Substitutions in a nanobody against ribosomal protein S17

The target is 30S ribosomal protein S17 from the Microgenomates group.

Target sequence: MKIFIGKIISNKMNRAAIVEVSFVKKHPLYHKRMQIKRKIHAQNLIGAKNGDLVKITECRPLSKTISFKIQEVVS

Starting nanobody, numbered sequentially: EVQLVESGGGLVQPGGSLRLSCTTSTSLSNIMFVGWYRQAPGKQRELVASILLDGTTFYADSMKGRFTISRDNARNTVFLEMNNLTTEDTAVYYCNAIVQPSLFDRREYWGQGTQVTVSS

Modelled complex:
């Protein structure tokens, strides 16, 4: 089961949220850390607010773009 | 496979202090999130404190500044310092970690828990 930690950057009226998840990668040539960010659409049934740090977990898709749900606020 | 081992629980009188430890089998630099949770009998598990890879910490409002989360990267250990304990703090305390085994993969691990009992 996929689980991510991310920050809510947007809430939409249909209980959908955009969660920004950061990944750390070591650059193969320069051996320094790189930050990569992805936006994941998640179902927000728990009322989490913009700026909250959340756990999101994989669920059955609600739409073409929503296959995660906000599990809990961790901030 | 990452292993999390909690220690430091026990019996303490009200007003006392305990320090819990969560030792991980992987470098803390591979762990995106560590959270301390607790579960009292008949209650839902609740987040107490958390620390991110960058060192940012968060606390549940109900802890009233009594708890401090910290880490020692050299020992692969995350601590929860608990002060001014009351009977309401009696619970099993669990360490939780979200680990990055590969660039776009995350895995969640739980410790077995350590009992904290606050009783006169």
């Amino acid at each position: 089961m996929k689980i991510f930690i991310g920050k809510i950057i947007s809430n939409k009226m249909n209980r959908a949220a955009i969660v920004e998840v950061s990944f750390v990668k070591k650059h193969p040539l320069y051996h320094k850390r790189m930050q990569i960010k992805r936006k994941i659409h998640a179902q927000n049934l728990i009322g989490a607010k913009n700026g909250d740090l959340v756990k999101i977990t994989e669920c059955r898709p609600l739409s073409k773009t929503i296959s995660f749900k906000i599990q809990e606020v961790v901030s | 496979e990452v292993q999390l081992v909690e220690s430091g629980g026990g019996l303490v009188q009200p007003g006392g202090s305990l320090r819990l430890s969560c030792t991980t089998s992987t470098s803390l630099s591979n762990i995106m999130f560590v959270g301390w949770y607790r579960q009292a009998p008949g209650k839902q598990r609740e987040l107490v404190a958390s620390i991110l890879l960058d060192g940012t910490t968060f606390y549940a409002d109900s802890m009233k500044g009594r708890f401090t989360i910290s880490r020692d990267n050299a020992r692969n250990t995350v601590f929860l310092e608990m002060n001014n304990l009351t009977t309401e703090d009696t619970a099993v305390y669990y360490c939780n970690a979200i680990v990055q085994p590969s660039l776009f993969d995350r895995r969640e691990y739980w410790g077995q828990g350590t009992q904290v009992t606050v009783s006169s």

All structures and binding effects here are computed predictions, not measurements.

1. Changing binder Ser29 to Thr and Ile98 to Arg makes predicted binding far weaker. In the starting design, Ser29 grazes target Arg33, and Ile98 in CDR3 rests against target Ile3, Ile5 and Lys55. The mutant cannot be placed reliably on the target. Arginine plausibly suits neither the isoleucines nor the lysine, but the substitutions are not tested separately. The starting design remains the running best.

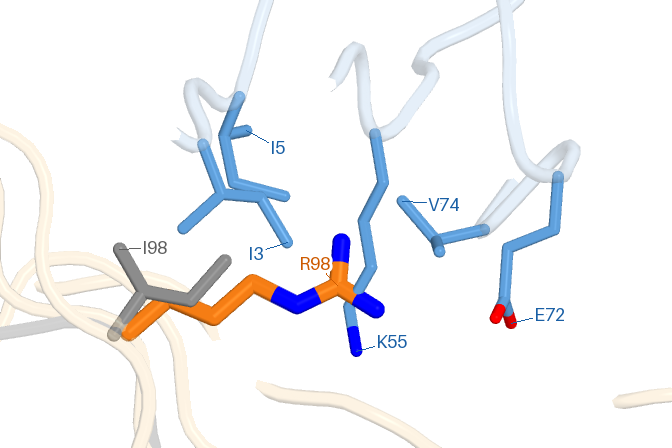
Ile98 to Arg, overlaid on the earlier pose, with the old side chain gray, the new one orange, and target Ile3, Ile5, Lys55, Glu72 and Val74 blue. Each close-up shows one of several predicted models, with close polar atoms joined by dashes; a bond that most other predictions lack is treated as absent in the text.

2. If Phe104 to Trp is engineered into CDR3, the target is expected to find the binder an essentially unchanged partner. Phe104 has no lasting contact in this design, whereas tryptophan reaches target Phe23 and Arg38. The added contacts bring no evident benefit, and Phe104 stays.

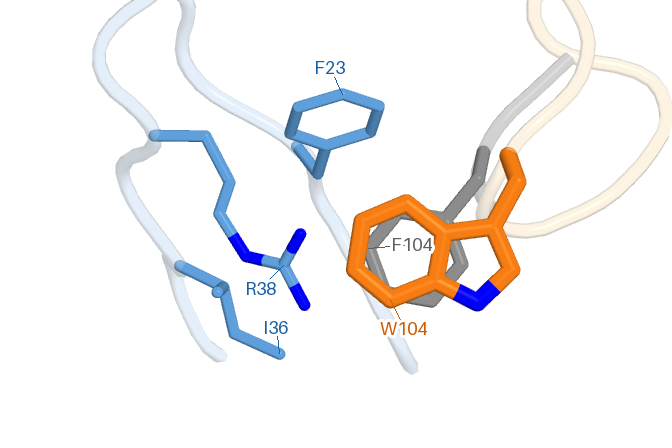
Phe104 to Trp, with target Phe23, Ile36 and Arg38.

3. Binder Phe33 to Trp with Phe58 to His, versus the running best: a large predicted advantage to the mutant. In CDR1, Trp33 lies against target Ile5, Lys55 and Val74, as phenylalanine does. In CDR2, His58 keeps target Ser75 but gives up target Leu53, and binder Ser50 loses its hydrogen bond to the target backbone. The larger indole may cover its largely nonpolar patch better, though neither substitution can be credited alone. This mutant becomes the running best.

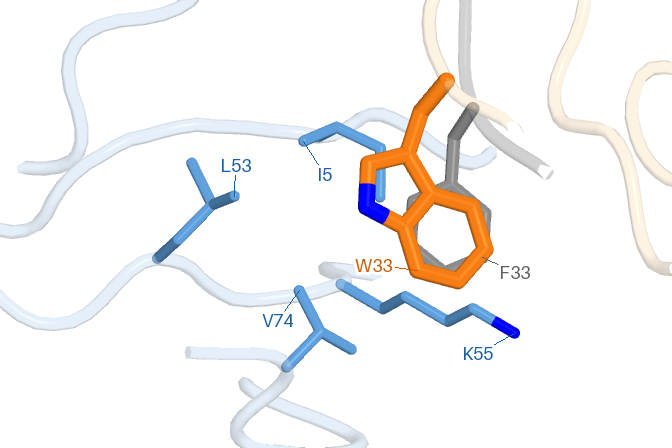
Phe33 to Trp, with target Ile5, Leu53, Lys55 and Val74.

4. For the Arg107 to His mutant, the modelled interface binds worse. Arg107 in CDR3 donates a hydrogen bond to the backbone of target Ile3 and leans on target Ile3 and Phe4. Histidine only brushes Ile3, suggesting that it lacks the reach to do the same. Arg107 stays.

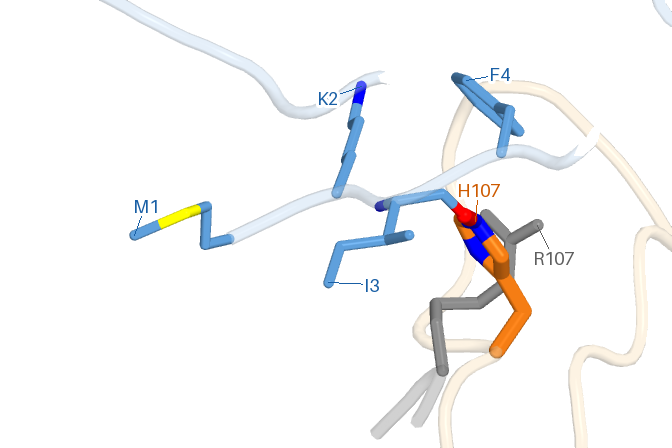
Arg107 to His, with target Met1, Lys2, Ile3 and Phe4.

5. Binder Arg107 to Lys makes predicted binding weaker. Lysine keeps the positive charge, yet it too loses the hydrogen bond and the contact with target Phe4, only skimming target Ile3. In this design, arginine's flat, hydrogen-bonding guanidinium group seems to offer something that charge alone does not. The running best is unchanged.

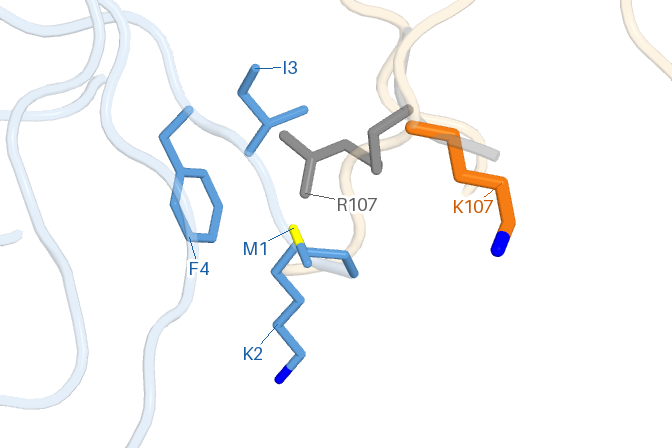
Arg107 to Lys, with target Met1, Lys2, Ile3 and Phe4.

6. If Asn96 to Ser is engineered into CDR3, the binder is expected to be a much looser partner. Asn96 accepts a hydrogen bond from target Lys55, while serine, probably too short, holds no target residue. Several other loop contacts shift, but the lost bond is the simplest explanation. Asn96 stays.

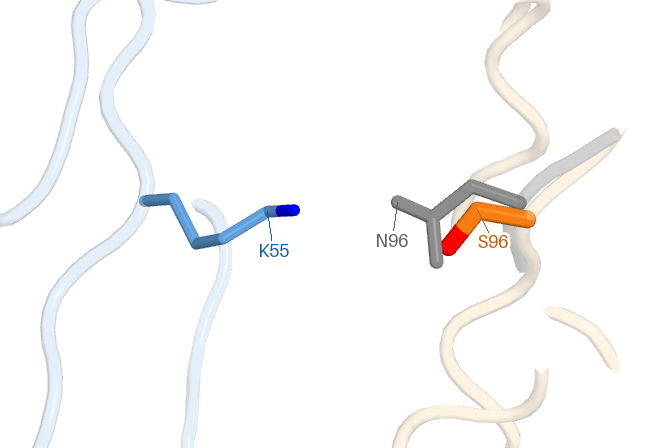
Asn96 to Ser, with target Lys55.

7. Binder Arg106 to Asn versus the running best: predicted advantage to the mutant. Arg106 has no persistent contact in the running best. Asn106 settles against target Phe4 and Phe23, and its backbone forms a hydrogen bond with that of target Ile3. Because this bond joins main chains, the substitution may work by letting CDR3 sit differently along the target strand. Binder Met32, Leu103 and Phe104 gain contacts with target Val24, Lys25 and Phe23, respectively, while a few others lapse, including that of binder Arg107 with target Phe4. Asn106 joins Trp33 and His58 in the running best.

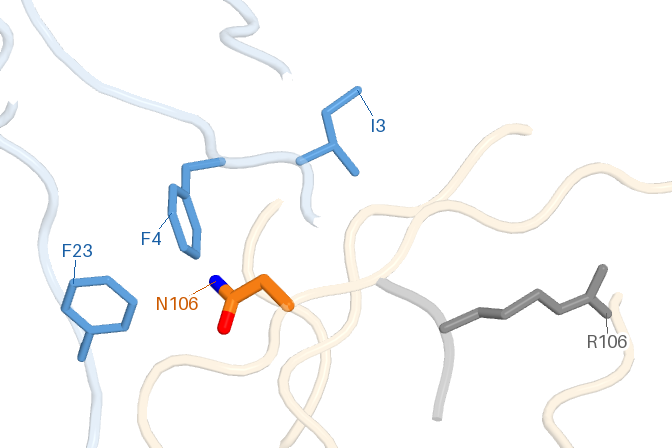
Arg106 to Asn, with the old binder overlaid on the new pose beside target Ile3, Phe4 and Phe23.

8. For the mutant combining binder Leu52 to Phe and Phe104 to Leu, the modelled interface binds far worse. In CDR2, Phe52 keeps target Leu53 and adds target Ile5. Phe104, however, now lies against target Phe23 and Arg38, and leucine holds neither. Binder Met32 and Leu103 also lose contacts. Removing the ring at 104 is a plausible cause, though Phe52 may share the blame. Neither substitution is kept.

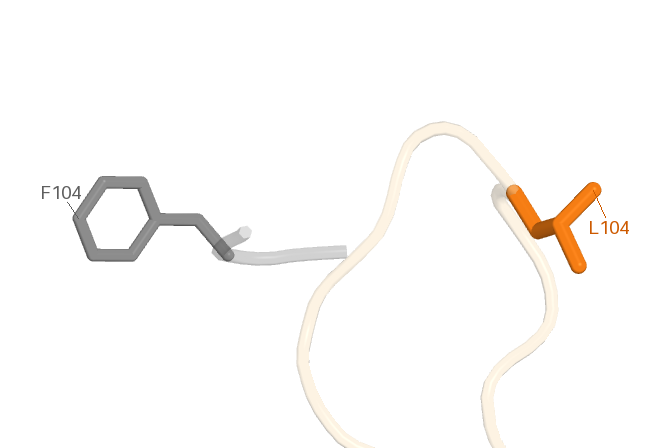
Phe104 to Leu, with the old binder overlaid on the new pose and no target residue near enough to draw.

9. Binder Phe104 to Val makes predicted binding weaker. Valine loses target Phe23 and Arg38, and the main-chain bond between binder Asn106 and target Ile3 disappears. This single substitution supports the idea that position 104 needs an aromatic ring, which can pair with both a phenyl ring and a guanidinium group. Phe104 stays.

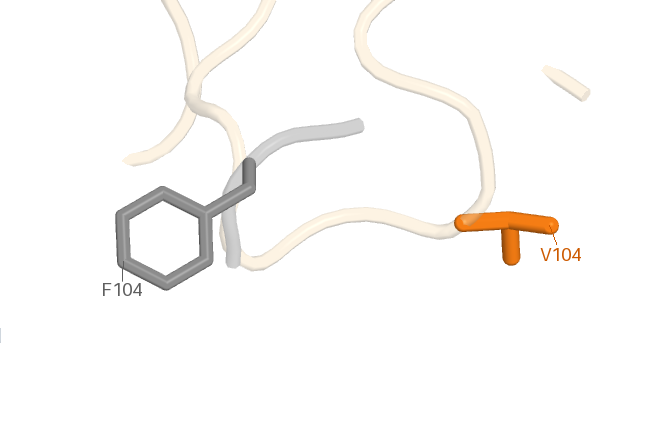
Phe104 to Val, with the old binder overlaid on the new pose and no target residue within drawing range.

10. If Asp105 to Asn and Asn106 to Gln are engineered into CDR3, the target is expected to find the binder about as tight a partner as before. Position 105 trades a glancing contact with target Lys2 for equally faint ones with target Phe4 and Phe23. Gln106 stays against both rings and replaces the bond to target Ile3 with hydrogen bonds to the backbone of target Ile5 and Ser22. The exchange appears even, and neither substitution is kept.

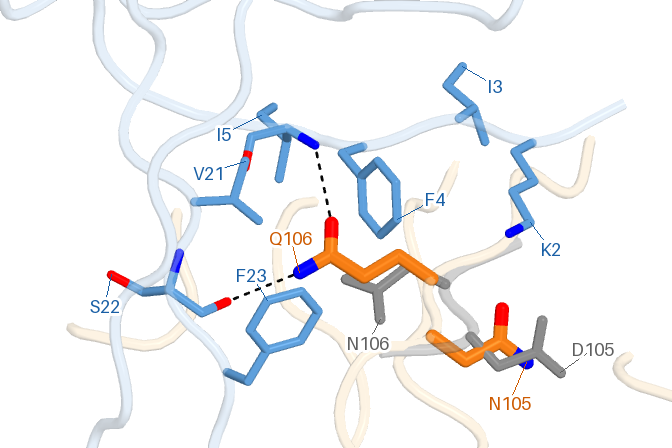
Asn106 to Gln and Asp105 to Asn, with target residues including Ile3, Phe4, Ile5, Ser22 and Phe23.

11. Binder Asp105 to Glu versus the running best: a predicted tie. The longer side chain turns a faint contact with target Lys2 into a salt bridge. The cost of desolvating and ordering two flexible side chains may cancel their attraction. Asp105 stays.

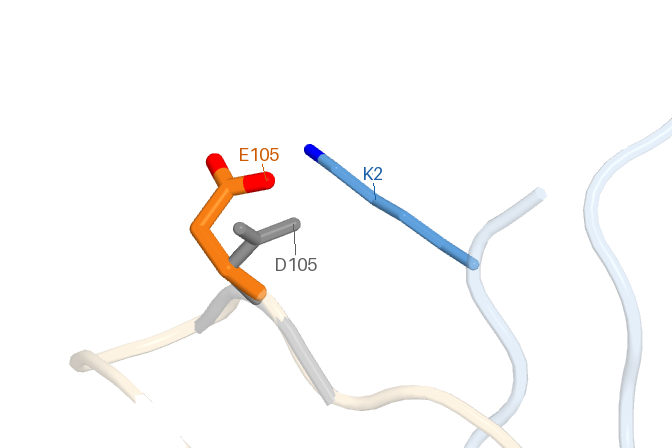
Asp105 to Glu, with target Lys2.

12. For the mutant combining binder Leu53 to Pro and Asn106 to Thr, the modelled interface binds worse. Position 53 in CDR2 loses a marginal contact with target Val24. Thr106 still meets target Phe4 and Phe23 and bonds to the backbone of target Ile3, though no longer main chain to main chain. Either proline or the branched threonine could strain its loop, but the contacts do not settle the cause. Both are dropped.

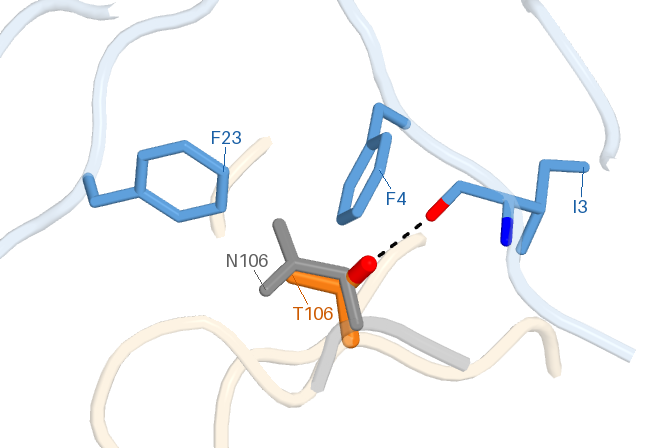
Asn106 to Thr, with target Ile3, Phe4 and Phe23.

13. Changing binder Asp105 to Glu and Arg107 to Tyr makes no clear difference to predicted binding. Glu105 again forms a salt bridge with target Lys2, and Tyr107 rests on target Met1 and Lys2. With Asn106 present, Arg107 only grazes the target's first residues, which may explain why replacing it now seems tolerable. The running best stands.

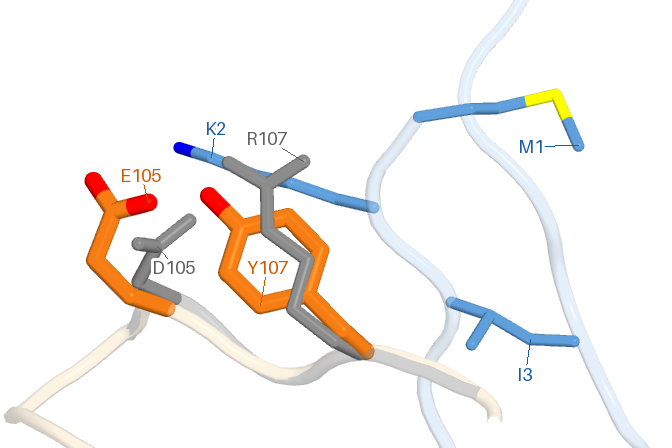
Arg107 to Tyr and Asp105 to Glu, with target Met1, Lys2 and Ile3.

14. If Asn96 to Arg is engineered into the binder, the target is expected to find it a much looser partner. Arginine gains a salt bridge with target Glu72 but puts a positive charge beside target Lys55, where asparagine offers a hydrogen bond. Binder Trp33 and Tyr37 both lose their hold on that lysine. As with serine, the likely problem is that Lys55 is left poorly partnered. Asn96 stays.

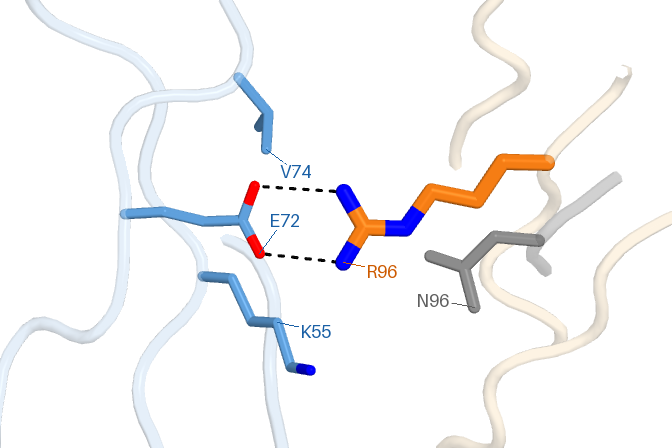
Asn96 to Arg, with target Lys55, Glu72 and Val74.

15. Binder Asp105 to Trp versus the running best: predicted advantage to the running best. Tryptophan makes fuller contact with target Lys2, but binder Phe104 loses target Phe23 and Arg38, and binder Asn106 also loses Phe23. The indole seems to gain a peripheral contact by displacing more useful neighbours. Asp105 stays.

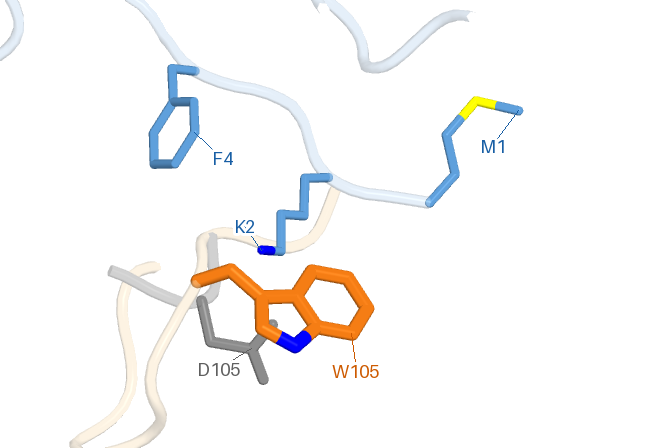
Asp105 to Trp, with target Met1, Lys2 and Phe4.

16. For the mutant combining binder Asp105 to Tyr and Asn106 to Gln, the modelled interface binds about the same. Tyr105 leaves target Lys2 and merely brushes target Phe4 and Phe23. Gln106 keeps both rings and bonds to the backbone of target Ile5 and Ser22 instead of Ile3, as in mutant 10. A ring at 105 thus seems tolerable, at least beside glutamine. Neither substitution is kept.

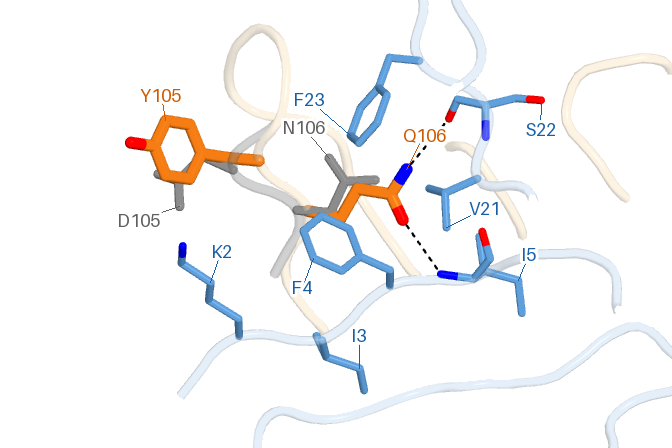
Asn106 to Gln and Asp105 to Tyr, with target residues including Ile3, Phe4, Ile5, Ser22 and Phe23.

The overall best is mutant 7, carrying Phe33 to Trp, Phe58 to His and Arg106 to Asn. Its interface is modelled with confidence, and it is predicted to bind far better than the starting design.

Final sequence: EVQLVESGGGLVQPGGSLRLSCTTSTSLSNIMWVGWYRQAPGKQRELVASILLDGTTHYADSMKGRFTISRDNARNTVFLEMNNLTTEDTAVYYCNAIVQPSLFDNREYWGQGTQVTVSS

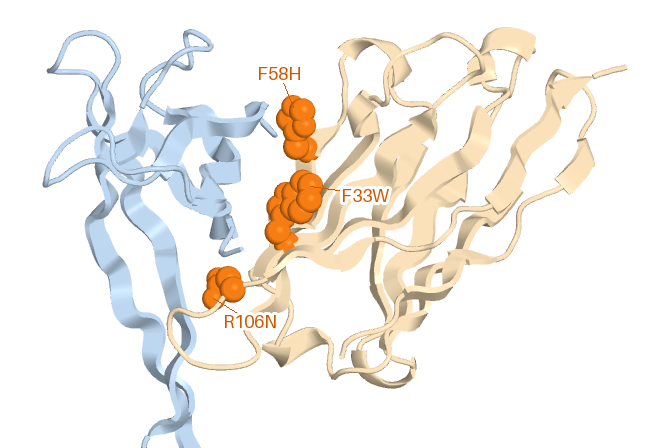
The final complex, with the target pale blue, the binder pale orange, and the substituted Trp33, His58 and Asn106 side chains as orange spheres.

The predictions favor a binder that surrounds target Lys55 with compatible partners: hydrogen bonds from Asn96 and framework Tyr37, and a salt bridge from Glu108. Nearby, target Ile3, Ile5 and Val74 take nonpolar cover from binder Ile98, Trp33 and Leu47, although the gain with Trp33 is seen only together with His58.

Along CDR3, they favor an aromatic residue at 104 against target Phe23 and Arg38, and an amide residue at 106 that meets target Phe4 and Phe23 while bonding to the target backbone. Asparagine serves there, and glutamine does comparably in two double mutants.

They argue against serine or arginine at binder position 96, smaller aliphatic residues at 104, tryptophan at 105 and, less certainly, arginine at 98. Binder Arg107 is best retained wherever it bonds to the target backbone. Extra contacts with target Met1 and Lys2, even a salt bridge, bring no predicted gain.